# Nanobody substitutions against a DUF995 protein

Our target is a DUF995 domain-containing protein from Alphaproteobacteria, possibly just one domain of it.

Target sequence: MHLRLAAAALFLALPAFAQDLATGDTLKAAIADKTVQGSMIESGAYTEFYAADGTIKGDGYTGTWAVEGDQMCFDYGEGANCWSVRLEGDTVTWVKDGKDDGTGTLIPGNVNNY

Starting nanobody, numbered sequentially along the chain: QVKLQESGGGLVQPGESLTLSCAVSVRILSLFTMGWYRQAPGKQREMVASISLSGSTNYLDSVKGRFTVSRDNTKNTVKLQMNSLKPEDTAIYYCNAKGVGPSLARDYWGQGTQVTVSS

Structure prediction before any mutation:
């Protein structure tokens, strides 16, 4: 019991999140032509399709996405906003300023025909 | 960035009407679900009315038939028509916006406007 507490203290701290963030090429390959269905902690559920040509398609709206450096950036006409991304299987986590802002599930294709 | 400014609150008698207005500083209002919330002293903030991107509305049960939410995406305004006001409608009323996608999908709030219905 005591040995596990000591090991956990070294591994539970901060560095693991920085090492898990996707690089730009990996991020672009993972996101292109996928629907992401998820939720943001502050605002709740969302579903969007990210076309490989850089188009965001949503329910009755569009926008643009791009990978800039190692971040995914979204622009719906109100200016670009960018997150770092943690990829774990088909799960994405949107990370900004060291905080997990939301999550989503990657689903191949434009499954809602937006 | 996104700023909301409410107006139209005031002191009224039971049974009277008020129209609240919310001016929203965005380029494309149709990217936002809009809502009205209220908070009476000592109570939690509660949703009163909402209007989606497509114009679908939802209301708190106690205001259905009395309150109407509407939006004008060209004037960047959202209105709450409040008819048949009752003393229990007394509260600070807040305009709320929630945008699309991870970039805008957070709550934006105005400063609120006081509505007081005398008894």
């Amino acid at each position: 019991m005591h040995l596990r507490l000591a090991a956990a203290a070294l591994f539970l701290a901060l560095p693991a999140f920085a090492q898990d963030l996707a690089t730009g090429d990996t991020l672009k390959a993972a996101i292109a032509d996928k629907t992401v269905q998820g939720s943001m902690i502050e605002s709740g559920a969302y579903t969007e399709f990210y076309a490989a040509d850089g188009t965001i398609k949503g329910d009755g709206y569009t926008g643009t996405w791009a990978v800039e450096g190692d971040q995914m950036c979204f622009d719906y006409g109100e200016g670009a906003n960018c997150w770092s991304v943690r990829l774990e299987g088909d799960t994405v986590t949107w990370v900004k300023d060291g905080k997990d802002d939301g999550t989503g599930t990657l689903i191949p294709g434009n499954v809602n025909n937006y | 960035q996104v700023k909301l400014q409410e107006s139209g609150g005031g002191l009224v008698q039971p049974g009277e009407s008020l129209t609240l207005s919310c001016a929203v500083s965005v380029r494309i209002l149709s990217l936002f679900t809009m809502g009205w919330y209220r908070q009476a002293p000592g109570k939690q903030r509660e949703m009163v009315a909402s209007i989606s991107l497509s114009g679908s509305t939802n209301y708190l049960d106690s205001v259905k038939g009395r309150f109407t939410v509407s939006r004008d995406n060209t004037k960047n305004t959202v209105k709450l028509q409040m008819n048949s006001l009752k003393p229990e409608d007394t509260a600070i009323y807040y305009c709320n916006a929630k945008g699309v996608g991870p970039s805008l999908a957070r709550d934006y709030w105005g400063q609120g406007t006081q509505v007081t219905v005398s008894s």

Every structure and effect you will see comes from a computed prediction, with no experiment to confirm it.

## 1. Ile28→Trp

We begin in CDR1, where Ile28 hydrogen-bonds through its backbone to the target's Glu78. The predicted effect of tryptophan here is about neutral for binding. The bond survives, presumably because it depends little on the side chain, and we keep isoleucine.

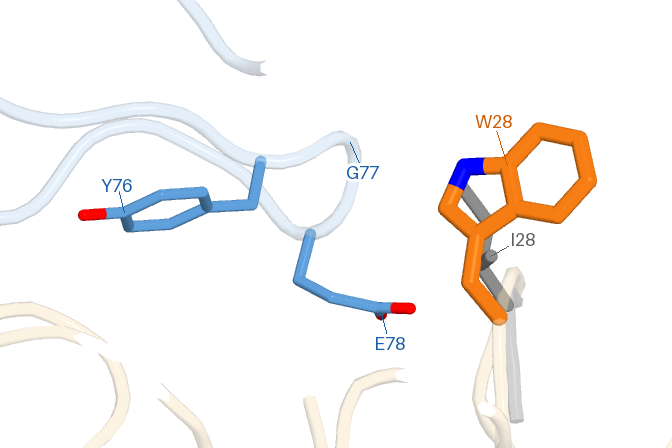
Ile28→Trp, with the old side chain gray, the new one orange, and the target's Tyr76, Gly77 and Glu78 blue. Dashes in these pictures mark polar contacts in a single prediction; the text follows the consensus of the predictions, so the two can differ.

## 2. Leu31→Arg

Leu31, also in CDR1, rests against the target's Tyr61 and Tyr76. With arginine there, the mutant underperforms the parent sequence, our best design so far, in the prediction. No reliable pose emerges, so we can only suspect that a long, charged side chain suits this aromatic patch poorly.

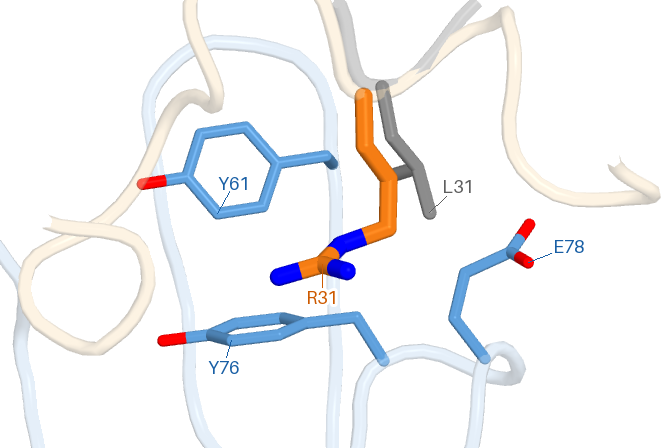
Leu31→Arg laid onto the earlier pose, beside the target's Tyr61, Tyr76 and Glu78.

## 3. Gly101→Met

In CDR3, Gly101 just grazes the target's Glu48, Tyr61 and Tyr76. If we put methionine here, binding would probably be compromised, the prediction says. Again the placement is uncertain. The loop may need glycine's small size or backbone freedom, so glycine stays.

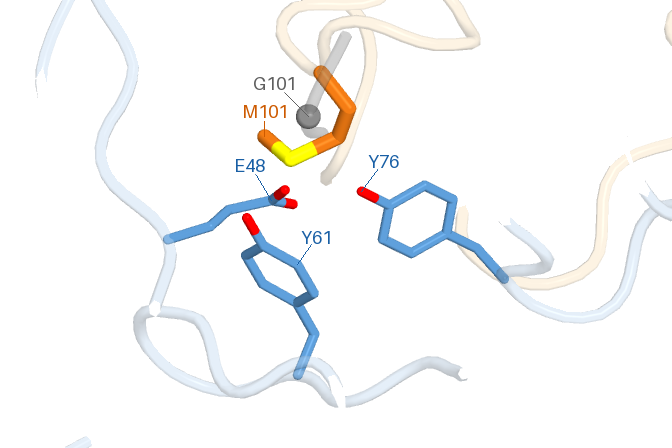
Gly101→Met with the target's Glu48, Tyr61 and Tyr76.

## 4. Asp107→Asn

Further along CDR3, Asp107 makes faint contact with the target's Glu42. For this binder, asparagine is predicted to help binding. It forms hydrogen bonds with Glu42, involving the backbone on each side, and the binder's Ala105 now meets the target's Met40. Removing a negative charge beside a glutamate likely relieves repulsion. This mutant becomes the parent sequence.

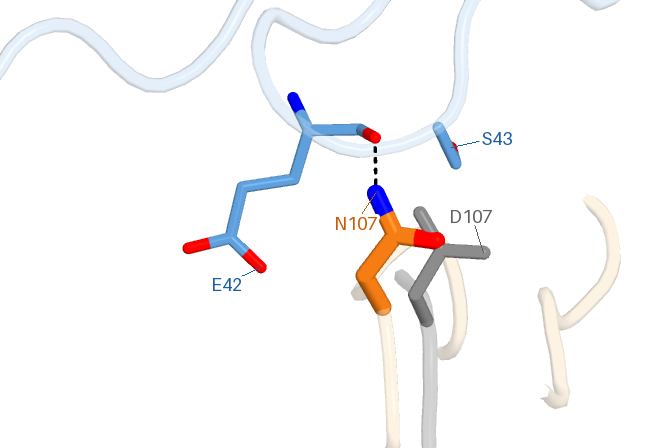
Asp107→Asn with the target's Glu42 and Ser43.

## 5. Leu104→Ser

Leu104 in CDR3 leans on the target's Tyr76. What serine does here, basically, is reduce predicted binding. It contacts the target's Glu42 instead, and the binder's Ala105 leaves the target's Met40. In this version of the loop, the new contact apparently fails to repay the lost packing, so we retain leucine.

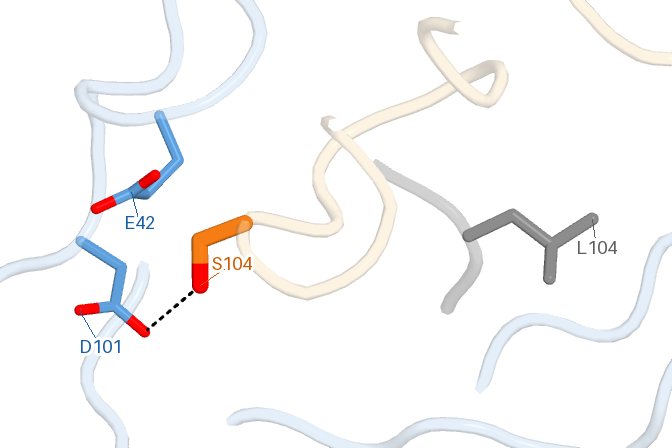
Leu104→Ser, with the old binder laid onto the new pose, near the target's Glu42 and Asp101.

## 6. Leu53→Ile + Pro102→Val

Now we have a pair. Leu53 in CDR2 touches the target's Tyr61, while Pro102 in CDR3 nestles among the target's Met40, Tyr46, Phe74 and Trp94. The predicted effect is favorable for binding.

Ile53 only brushes the target's Asp59 and Tyr61. Val102 keeps proline's partners, adds the target's Trp83, and makes a backbone hydrogen bond to its Tyr76. Valine is nonpolar and has the backbone NH that proline lacks, which could explain the gain, but we cannot separate the two substitutions. Both enter the parent sequence.

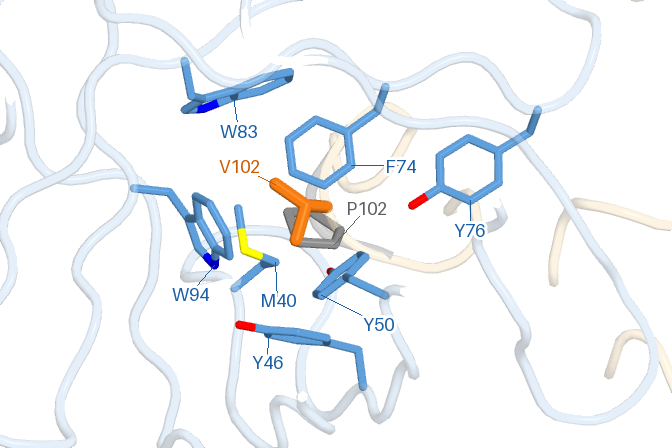
Pro102→Val among the target's Met40, Tyr46, Tyr50, Phe74, Tyr76, Trp83 and Trp94.

## 7. Leu31→Ser

We return to Leu31, still against the target's Tyr61 and Tyr76, and try serine. This mutant falls far below the parent sequence in the prediction. Ser31 scarcely reaches Tyr76, and despite some new packing elsewhere, the binder's Ser103 loses the target's Phe74 and Trp83. Serine is probably too small and polar to cover the tyrosines as leucine does.

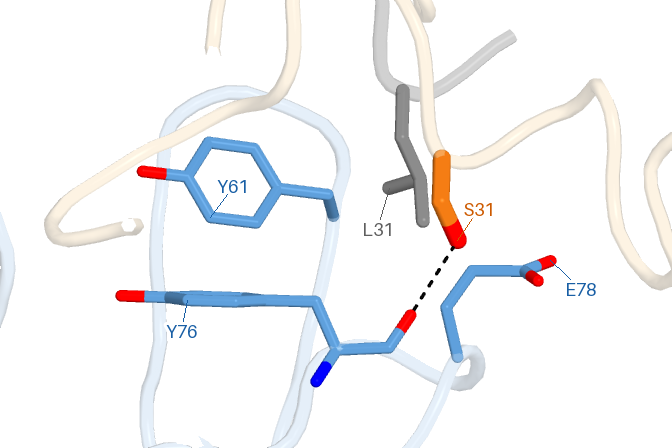
Leu31→Ser with the target's Tyr61, Tyr76 and Glu78.

## 8. Leu104→Ser

In the current parent sequence, Leu104 lies against the target's Tyr76 and Glu78. If we swap in serine now, modelled binding improves.

Ser104 makes a backbone hydrogen bond to the target's Ser43, and the binder's Ala105 settles against the target's Trp83 and Asp101, although Val102 gives up its backbone bond. Notice that the same substitution was unfavorable before Ile53 and Val102 arrived. Perhaps a small residue now lets the loop seat differently. We carry serine forward.

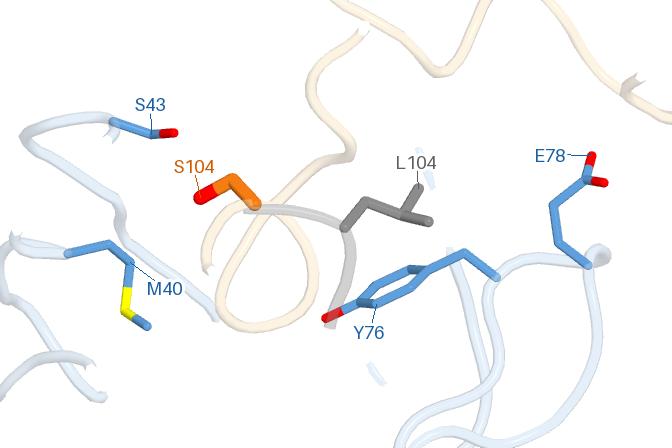
Leu104→Ser with the target's Met40, Ser43, Tyr76 and Glu78.

## 9. Arg106→His

Arg106 in CDR3 forms salt bridges with the target's Asp97 and Asp101, while sitting near its positively charged Lys99. For this binder, histidine greatly hinders predicted binding. His106 only skims the target's Asn81 and Lys96. Being shorter and mostly uncharged, it probably cannot serve the aspartates, so arginine stays.

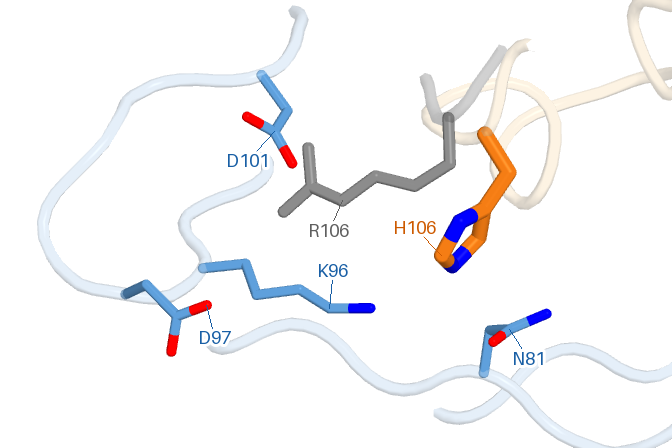
Arg106→His with the target's Asn81, Lys96, Asp97 and Asp101.

## 10. Arg106→Gln

Take the same arginine, paired with the same aspartates, and substitute glutamine. What this does is lower predicted binding. Gln106 finds no lasting partner, and the binder's Ala105 slips off the target's Trp83. Together with histidine, this suggests that polarity alone is insufficient and the positive charge matters.

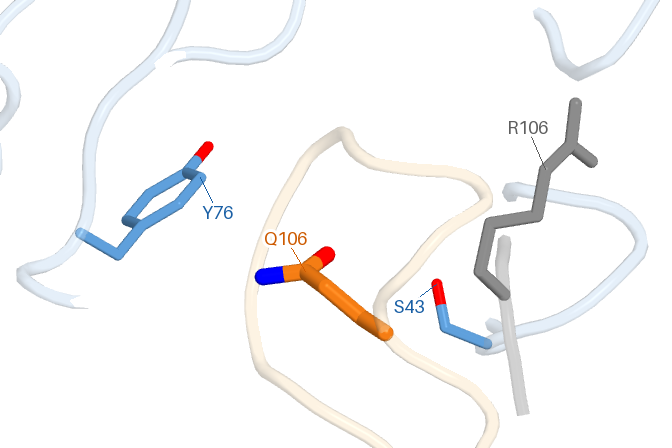
Arg106→Gln, with the old binder laid onto the new pose, near the target's Ser43 and Tyr76.

## 11. Arg27→Tyr

Back in CDR1, Arg27 hydrogen-bonds to the backbone of the target's Gly77, packs against its Glu78, and bonds to that glutamate through its own backbone. The predicted effect of tyrosine is strongly unfavorable for binding. Tyr27 holds no consistent contact, and the binder's Ile28 and Phe32 also let go of Glu78. A flexible, positive side chain seems to help anchor CDR1 at this acidic spot, so we keep it.

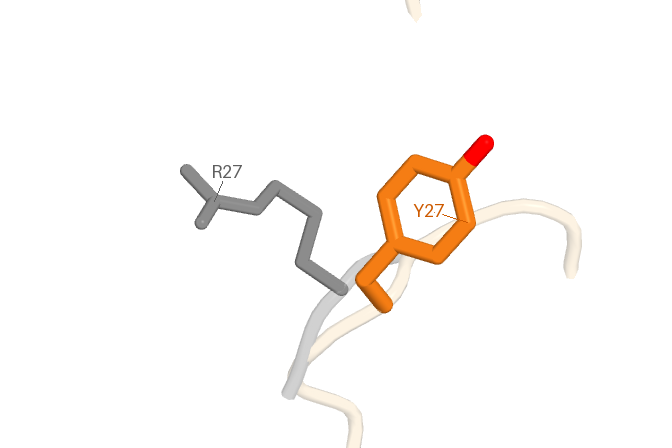
Arg27→Tyr, with the old binder laid onto the new pose and no target residue close enough to draw.

## 12. Leu31→Ile

Here we exchange Leu31, on the target's Tyr61 and Tyr76, for its isomer. The mutant underperforms the parent sequence by a wide predicted margin. Ile31 keeps Tyr76 but loses Tyr61, and the binder's Arg106 loses its salt bridge to the target's Asp101. Since arginine, serine and isoleucine all fall short, leucine's shape probably matters along with its hydrophobicity.

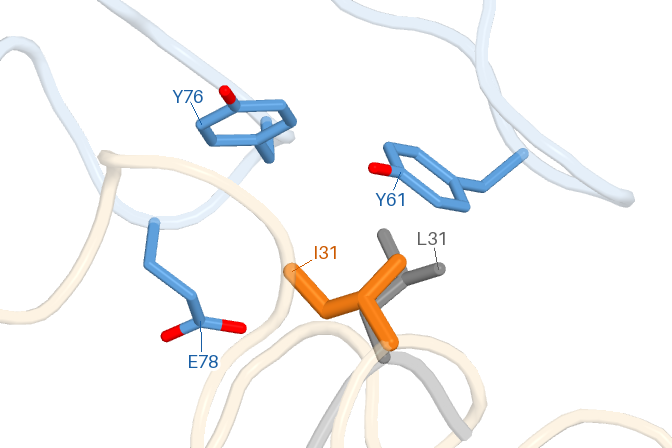
Leu31→Ile with the target's Tyr61, Tyr76 and Glu78.

## 13. Ser104→Asn

Ser104 bonds through its backbone to the target's Ser43. If asparagine took its place, we would expect binding to be badly compromised. Yet that bond persists. The binder's Ile53 leaves the target's Tyr61, and Arg106 gains the target's Glu42. These shifts don't explain so large a drop, though the loop as it now sits may prefer a small residue. Serine remains.

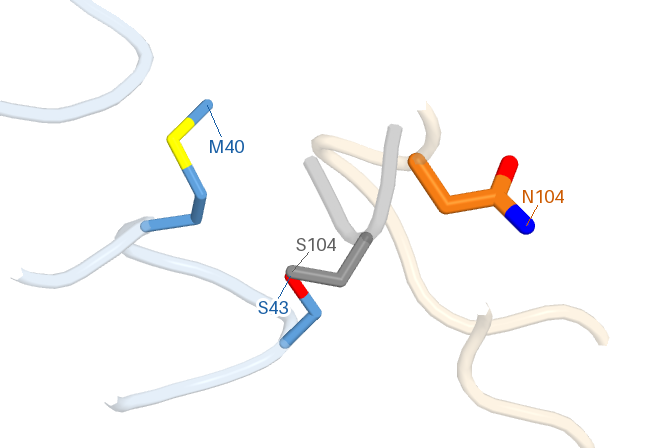
Ser104→Asn with the target's Met40 and Ser43.

## 14. Val26→Asp

Val26 in CDR1 sits against the target's Glu78. For this binder, aspartate is predicted to hinder binding severely. Asp26 has no stable contact, the binder's Arg27 and Ile28 lose their backbone bonds to Glu78, and Phe32 loses its packing there. Repulsion between the carboxylates plausibly pushes this stretch away, and we stay with valine.

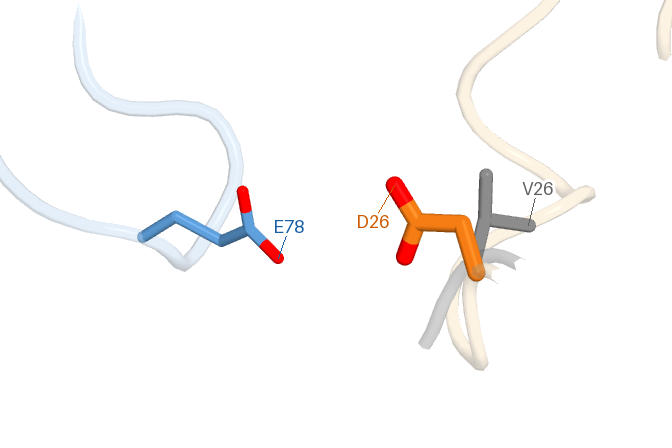
Val26→Asp, with the old binder laid onto the new pose, beside the target's Glu78.

## 15. Val102→Leu

Val102 is surrounded by the target's Tyr46, Phe74, Trp83 and Trp94. What leucine does here is cut predicted binding sharply. Curiously, it keeps those partners, adds the target's Met40, and makes a backbone bond to its Tyr76. The binder's Arg106, however, loses its salt bridge to the target's Asp101. The local contacts don't account for the result; perhaps the extra bulk displaces the rest of CDR3. We keep valine.

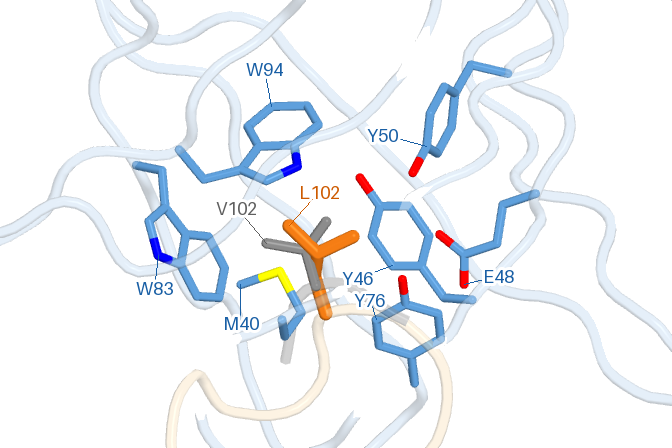
Val102→Leu among the target's Met40, Tyr46, Glu48, Tyr50, Tyr76, Trp83 and Trp94.

## 16. Asn107→Pro

Asn107 by now only lightly touches the target's Glu42 and Ser43. The predicted effect of proline is strongly favorable for binding.

Pro107 packs against Glu42. The binder's Gly101 and Val102 gain backbone bonds to the target's Tyr61 and Tyr76, respectively, and Ala105 reaches the target's Met40. Some packing is lost: binder Leu31 on target Tyr76, Ile53 on Tyr61, and Val102 on Tyr46. Proline, uncharged like asparagine, may also stiffen CDR3 in a useful shape. We adopt it.

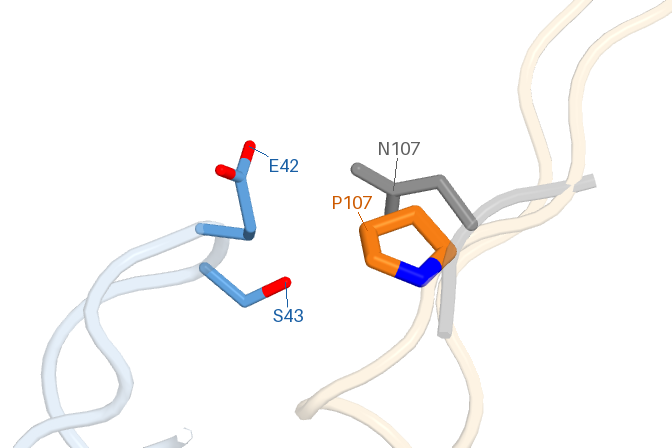
Asn107→Pro with the target's Glu42 and Ser43.

## What this target wants

Our best design carries Leu53→Ile + Pro102→Val + Leu104→Ser + Asp107→Pro. It is predicted to bind far better than the starting nanobody, with a confidently modelled interface.

Final sequence: QVKLQESGGGLVQPGESLTLSCAVSVRILSLFTMGWYRQAPGKQREMVASISISGSTNYLDSVKGRFTVSRDNTKNTVKLQMNSLKPEDTAIYYCNAKGVGVSSARPYWGQGTQVTVSS

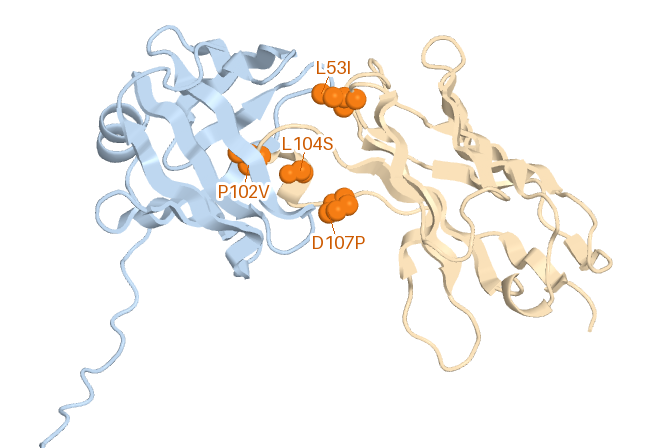
The final complex, with the target pale blue, the binder pale orange, and side chains that differ from the start as orange spheres.

So what do the predictions favor? CDR3 carries most of the interface. They favor a compact nonpolar residue at binder position 102, against the target's Met40, Phe74, Trp83 and Trp94, with Val100 and Gly101 beside the target's Tyr61. They favor arginine at 106 for the target's Asp97 and Asp101, and proline at 107 against its Glu42. Serine suits 104, but only once Ile53 and Val102 are present.

In CDR1, they favor Val26 and Arg27 around the target's Glu78, while position 28 works through its backbone and tolerates tryptophan. Leucine beats every alternative tried at 31, although it is no longer a main contact in the final model.

They disfavor acidic residues facing the target's Glu42 or Glu78, the loss of the binder's Arg27 or Arg106, and extra bulk at binder positions 101, 102 and 104.